Designing a minibinder for a Cytophagales helix-turn-helix protein

The target is a helix-turn-helix domain-containing protein from Cytophagales: MITIQKPIRTEAEYDEALVELDKVWEAKMHTPEGDLKEVLVLLIDDYENKHHPILPLSPVEAIKYQMEERGLSQQDVAPYFGGKNRVSEVLNGKRGLTLKMVRDISKHLNIPPAVLLSI

The starting binder has 92 residues: RRERRRDLRKFIQLIRKILLRFQDDDGDVDVRRLRRLMRRLIRILRDDDDDDDEEEDEDADEVVELLQFPEFQLSFQERVQIKFFPRRLRRR

Predicted structure:
Amino acid sequence: MITIQKPIRTEAEYDEALVELDKVWEAKMHTPEGDLKEVLVLLIDDYENKHHPILPLSPVEAIKYQMEERGLSQQDVAPYFGGKNRVSEVLNGKRGLTLKMVRDISKHLNIPPAVLLSI
Amino acid sequence: RRERRRDLRKFIQLIRKILLRFQDDDGDVDVRRLRRLMRRLIRILRDDDDDDDEEEDEDADEVVELLQFPEFQLSFQERVQIKFFPRRLRRR
Repeated sequence: MITIQKPIRTEAEYDEALVELDKVWEAKMHTPEGDLKEVLVLLIDDYENKHHPILPLSPVEAIKYQMEERGLSQQDVAPYFGGKNRVSEVLNGKRGLTLKMVRDISKHLNIPPAVLLSI
Repeated sequence: RRERRRDLRKFIQLIRKILLRFQDDDGDVDVRRLRRLMRRLIRILRDDDDDDDEEEDEDADEVVELLQFPEFQLSFQERVQIKFFPRRLRRR
């Protein structure tokens, strides 16, 4: 038998759902509490996607993160952008990525091209 | 303080979305450990006590370490995002 549940429509209902989820978080599969956990997670996920979305990385954010992670300076990555001045312009949002840049940056900074193309 | 709690909420959101893909609770020690750590982070989020910052940072670092295991199959964006949030939780 399927129990009808209501969607979460307010922040107060969302906070309450999080409290209820904590109570059943470790419930085992195929128990009434486990079923409640599964439903709560679906309802909470739906509300979060609409009201607290986790935004995708921008190309600039991905590039900056990989440079920091690998300890690379703008000089170190300049060949992939076609010059040090172009690195600064791209990272400040003043210049877009060409397809050549996408290929070189993806290959040498290990960033999927889809992230650099925003797809 | 509001920024830190907002960042923690987003971190927990991300981990919950990843765990949706691994709802089987019977066999994976790493998945069970991750669920336990996430429960601790959720409790910290609900408490208005800022004295938990050091414990929060330690639990968040362990979550990131566990998620590096290949079994979780994180996308590039997920891997960057999970590492990004603990850095924001650490105020140095």

The target site includes acidic helical residues such as D22, D45 and E48, a loop carrying W25, and another loop running from H52 to L57. Target L57, A62, Y65, I111, P112 and V115 offer a largely hydrophobic surface.

All structures and binding effects here are inferred by computation, not observed. Each candidate carries one binder mutation and is compared with the reference, the best design so far.

1. What does R46→K do in helix 2? Predicted binding is about the same, so the reference stands. Lysine keeps the salt bridge to target D22 but gives up arginine's packing against target L18 and V19, suggesting that this packing adds little.

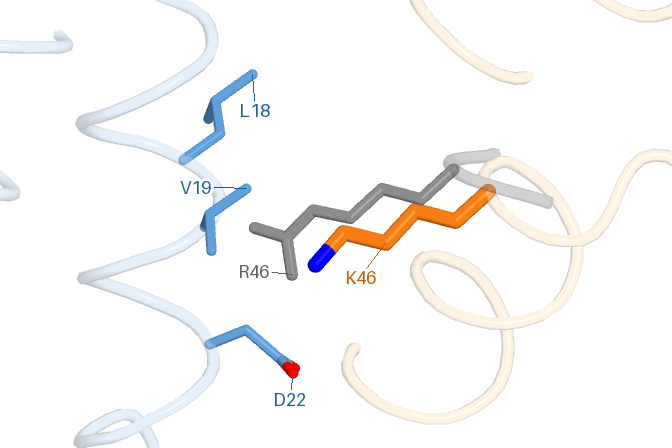
R46→K, with the old side chain in gray, the new one in orange, and target L18, V19 and D22 in blue. The close-ups each come from a single predicted structure, whose polar contacts are dashed; the description keeps to bonds found in a majority of the models.

2. How does R36→Q, also in helix 2, fare? It is predicted to be harmless, but is not kept. Arginine only grazes target E26 and glutamine finds no lasting partner, so the position seems peripheral.

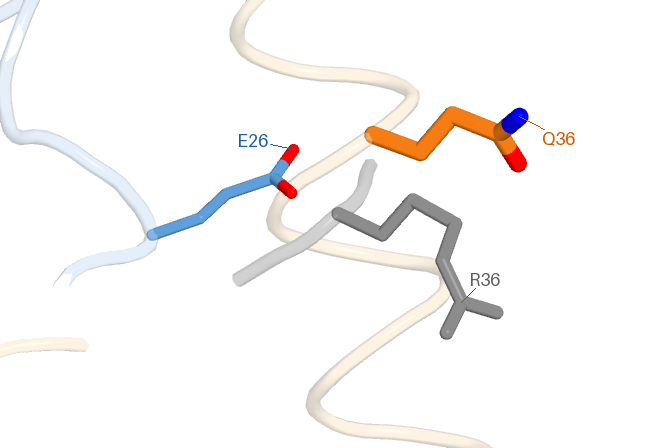
R36→Q beside target E26.

3. What follows from Q13→N in helix 1? The candidate is far less likely to bind, by the model, and is dropped. Glutamine lies against target E48 and I54 and hydrogen-bonds to the backbone of target H52. Asparagine, one carbon shorter, may not reach, though there is no reliable modelled complex to check.

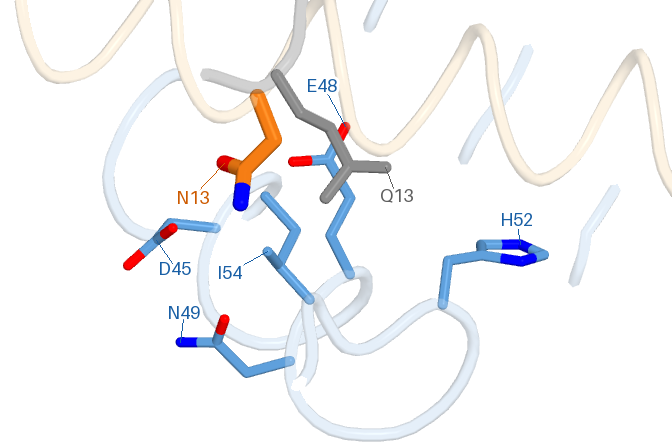
Q13→N with target E48, H52 and I54.

4. Does F76→L in helix 4 change anything? Predicted binding is weaker, so F76 stays. Its ring touches target L57, A62, Q66, I111, P112 and V115, of which leucine reaches only P112. The smaller side chain probably leaves this hydrophobic patch underfilled.

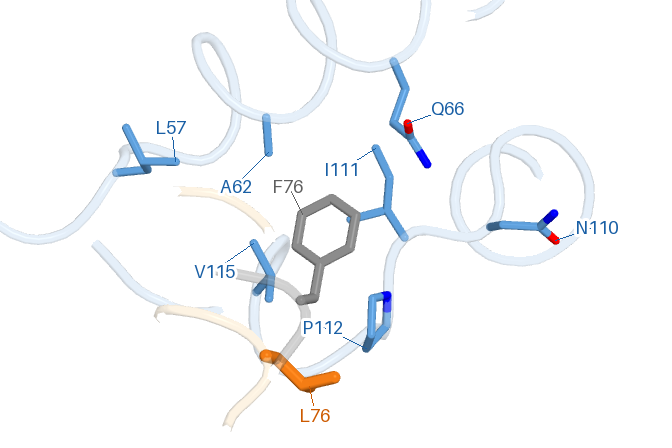
F76→L among target L57, A62, I111, P112 and V115.

5. What about M38→I in helix 2? The candidate is expected to bind about as well as the reference, which is retained. Both side chains rest against target W25, so either nonpolar shape appears to serve.

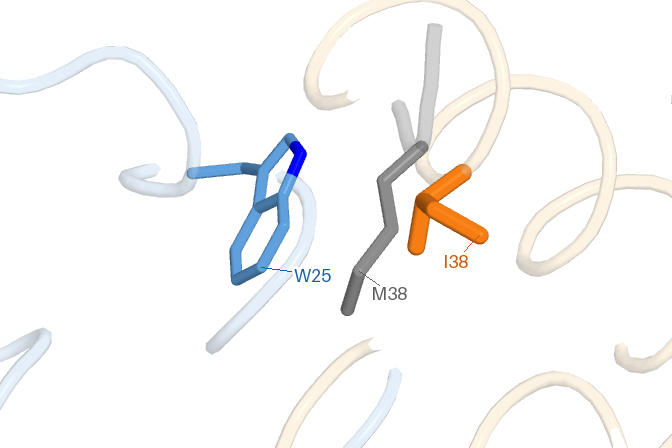
M38→I next to target W25.

6. What is the effect of R16→Y in helix 1? It is predicted to be very harmful and is discarded. Arginine forms a salt bridge with target E48, whereas the tyrosine candidate cannot be placed on the target with confidence. The lost charge, the rigid ring or both could be responsible.

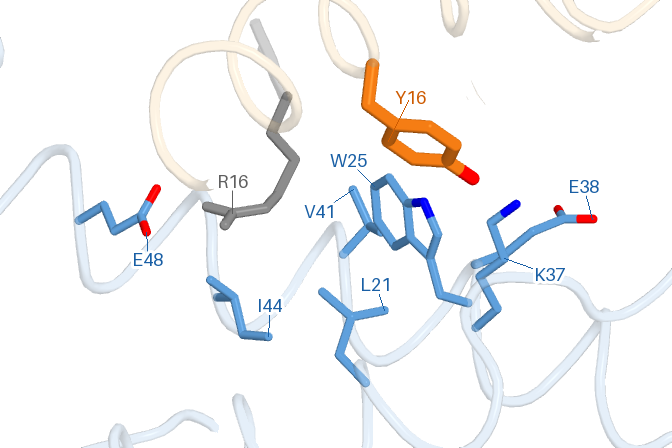
R16→Y with target W25, V41, I44 and E48.

7. How does the binder respond to R43→L in helix 2? It is predicted to bind far worse, so R43 remains. Leucine cannot replace arginine's salt bridge to target D22, and no dependable binding arrangement emerges. A nonpolar group probably suits this acidic spot poorly.

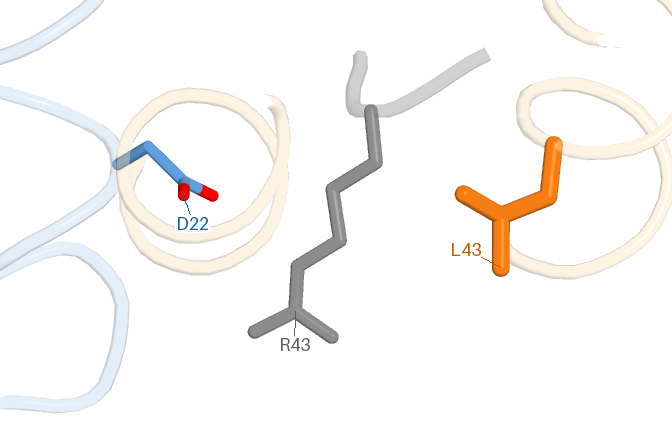
R43→L near target D22, with the candidate laid onto the earlier design's pose.

8. What happens with Q13→Y in helix 1? The candidate is expected to be a weaker binder and is set aside. Tyrosine still lies against target E48 and I54, but hydrogen-bonds to target N49 instead of the H52 backbone, while binder K17 loses its own bond to N49. Together with the asparagine result, this suggests that glutamine's reach to the backbone matters.

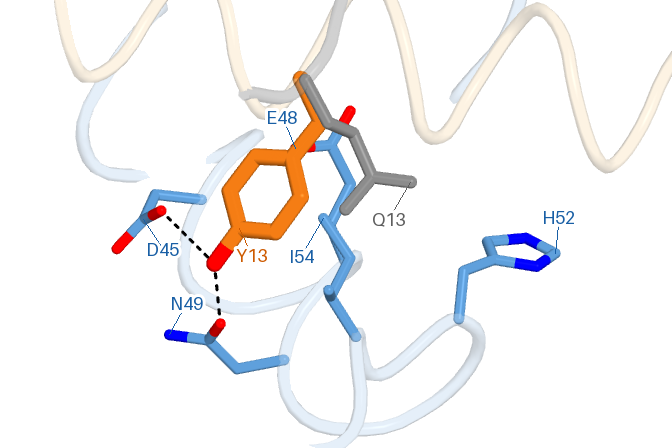
Q13→Y with target E48, N49, H52 and I54.

9. Where does V80→A in helix 4 lead? Predicted binding is stronger, and this candidate becomes the reference. Valine touches target L57 and Y65, while alanine here touches only Y65. Elsewhere, binder K17 and D26 gain salt bridges to target E48 and K28 respectively, though some hydrogen bonds are lost. The smaller side chain may let the binder settle differently.

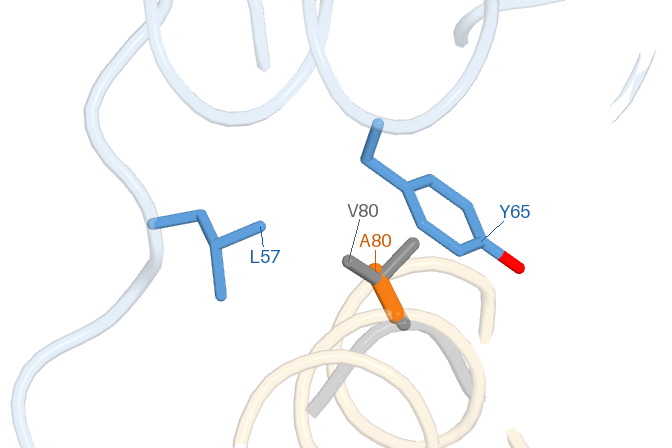
V80→A beside target L57 and Y65.

10. What comes of K17→A in helix 1? The candidate is predicted to bind worse, so K17 stays. Lysine pairs with target D45 and E48, whereas alanine makes no persistent contact. New packing by binder R9 and K10 apparently cannot make up for the missing charge pairs.

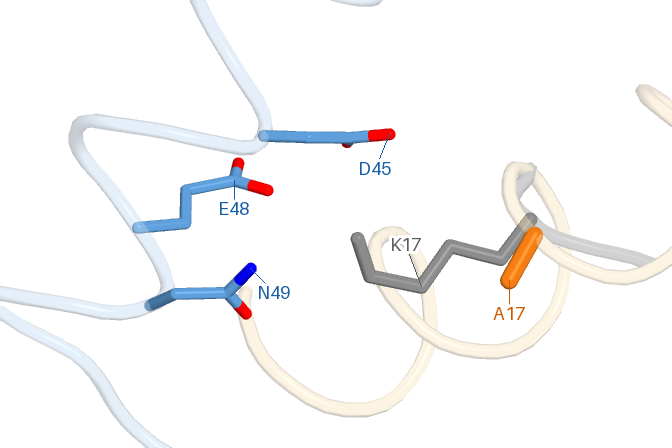
K17→A with target D45, E48 and N49.

11. How does R35→S in helix 2 turn out? It is predicted to be helpful and is carried forward. Arginine leans against target W25, while serine hydrogen-bonds to it, and binder R39 gains a bond to the backbone of target D22. A small polar group may fit better beside the tryptophan.

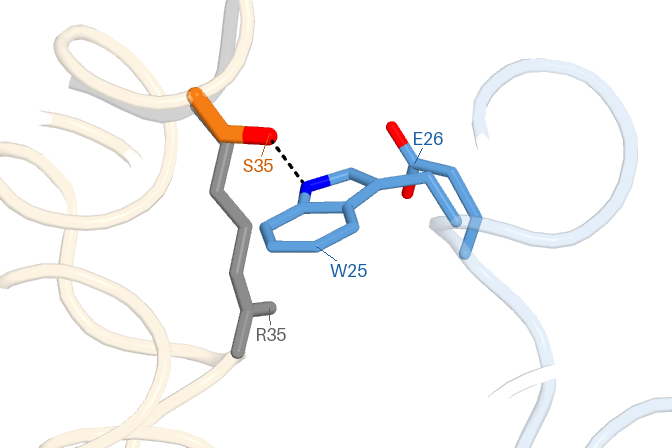
R35→S near target W25 and E26.

12. Does R39→K in helix 2 make a difference? Predicted binding is essentially unchanged, and the reference holds. Lysine reproduces arginine's salt bridges to target D22 and E26 and its bond to the D22 backbone. Added contact with target W25 brings no evident benefit.

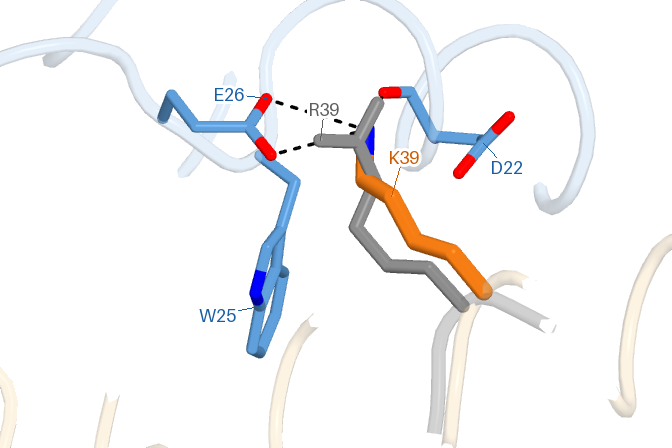
R39→K with target D22, W25 and E26.

13. And what of R39→Y at the same position? Predicted binding is far weaker, so the mutation is rejected. Tyrosine rests against target D22 but loses the backbone hydrogen bond and the salt bridges to target D22 and E26. Its stiff ring probably cannot present a polar group where a flexible chain can.

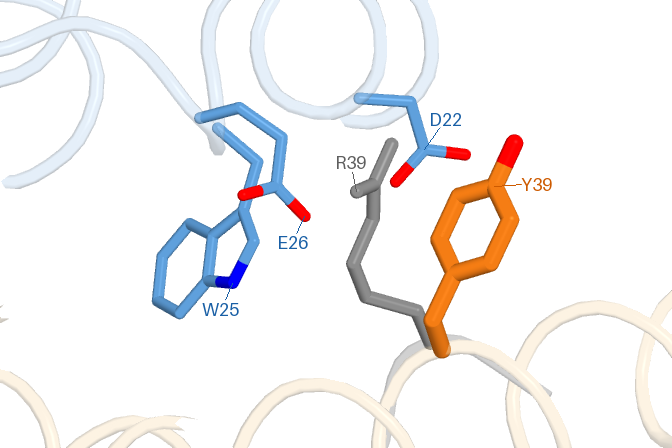
R39→Y with target D22, W25 and E26.

14. What does L19→M do in helix 1? The candidate is about as likely to bind, by the model, and is not adopted. Methionine covers target W25 as leucine does, suggesting some freedom in the choice of nonpolar side chain.

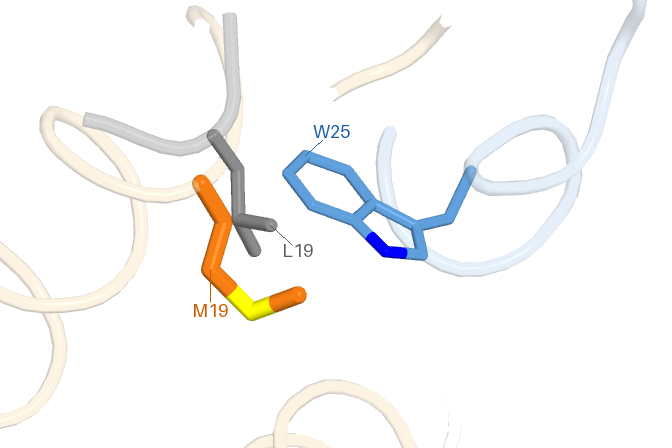
L19→M next to target W25.

15. How does Q77→K in helix 4 fare? It is predicted to be harmful, so Q77 stays. Glutamine touches target P56 and V115 and hydrogen-bonds to the backbone of target L57. Lysine touches L57 and V115 without that bond, and its charge may be costly in these nonpolar surroundings.

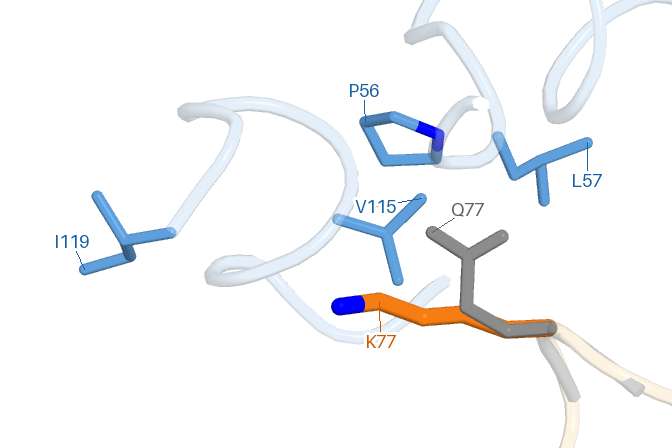
Q77→K among target P56, L57 and V115.

16. What follows from I42→W in helix 2? The candidate is predicted to bind better and becomes the reference. Isoleucine has no stable contact with the target, but tryptophan reaches target L18, V19 and D22. Its broad ring probably covers surface that the shorter side chain leaves open.

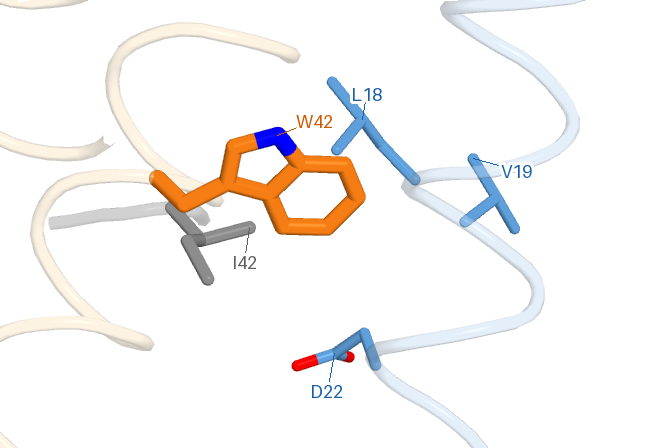
I42→W with target L18, V19 and D22.

17. What is the effect of R39→Q in helix 2? Predicted binding stays level, and the reference keeps R39. Glutamine loses the salt bridges to target D22 and E26, yet hydrogen-bonds to both the side chain and backbone of D22 and still touches target W25. With W42 present in the binder, at least, flexible hydrogen bonding seems to matter more here than charge.

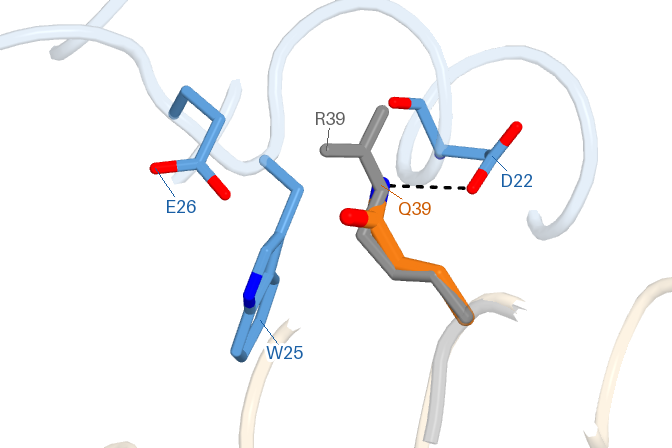
R39→Q with target D22, W25 and E26.

18. What happens with D57→N in helix 3? The mutation is predicted to be harmless and is not retained. Neither side chain holds a contact with the target, which probably explains why removing the charge matters so little.

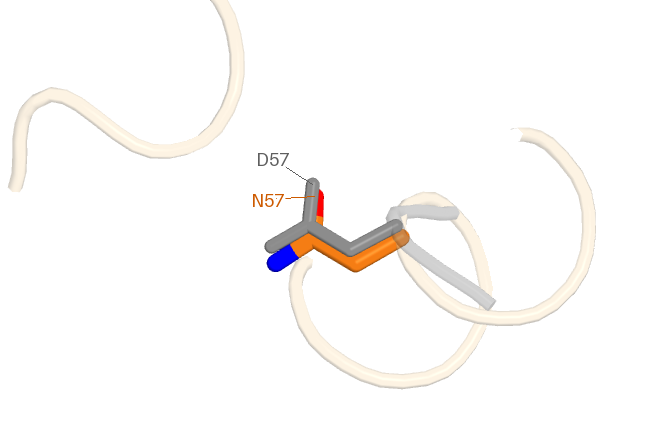
D57→N, with no target residue close enough to be drawn.

The best design combines V80→A, R35→S and I42→W, and is predicted to bind far better than the start, with a confidently modelled interface: RRERRRDLRKFIQLIRKILLRFQDDDGDVDVRRLSRLMRRLWRILRDDDDDDDEEEDEDADEVVELLQFPEFQLSFQERAQIKFFPRRLRRR

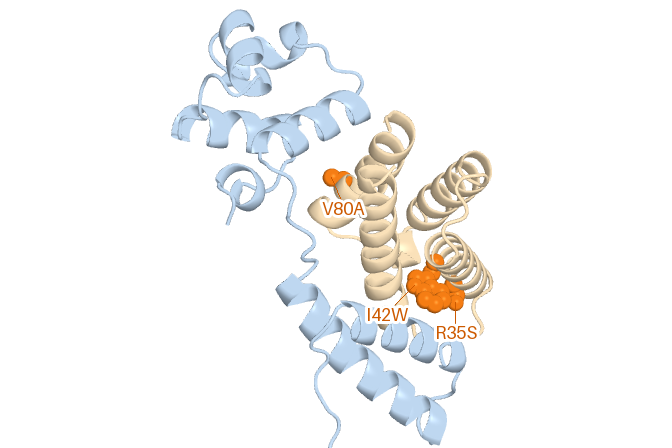
The final complex, with the target in pale blue, the binder in pale orange and the side chains that differ from the start as orange spheres.

Along the target's acidic helices, the predictions favor positive side chains at binder positions 16, 17 and 43, facing target E48, D45 and D22. They also favor glutamine at binder positions 13 and 77, where it bonds to the backbone of the target's H52 to L57 loop. Binder position 39 needs a flexible hydrogen-bond donor, with arginine, lysine and glutamine all serving.

For packing, the predictions favor large aromatics at binder positions 42 and 76: tryptophan against target L18 and V19, and phenylalanine in the patch around target P112. Small residues do better at two other binder positions, serine at 35 beside target W25 and alanine at 80 beside target Y65. Binder positions 19 and 38 tolerate similar nonpolar replacements against target W25.

The changes to avoid in the binder, by the model, are replacing the charged residues at 16, 17 or 43 with nonpolar or aromatic ones, shrinking F76, shortening Q13, putting tyrosine at 13 or 39, and putting lysine at 77.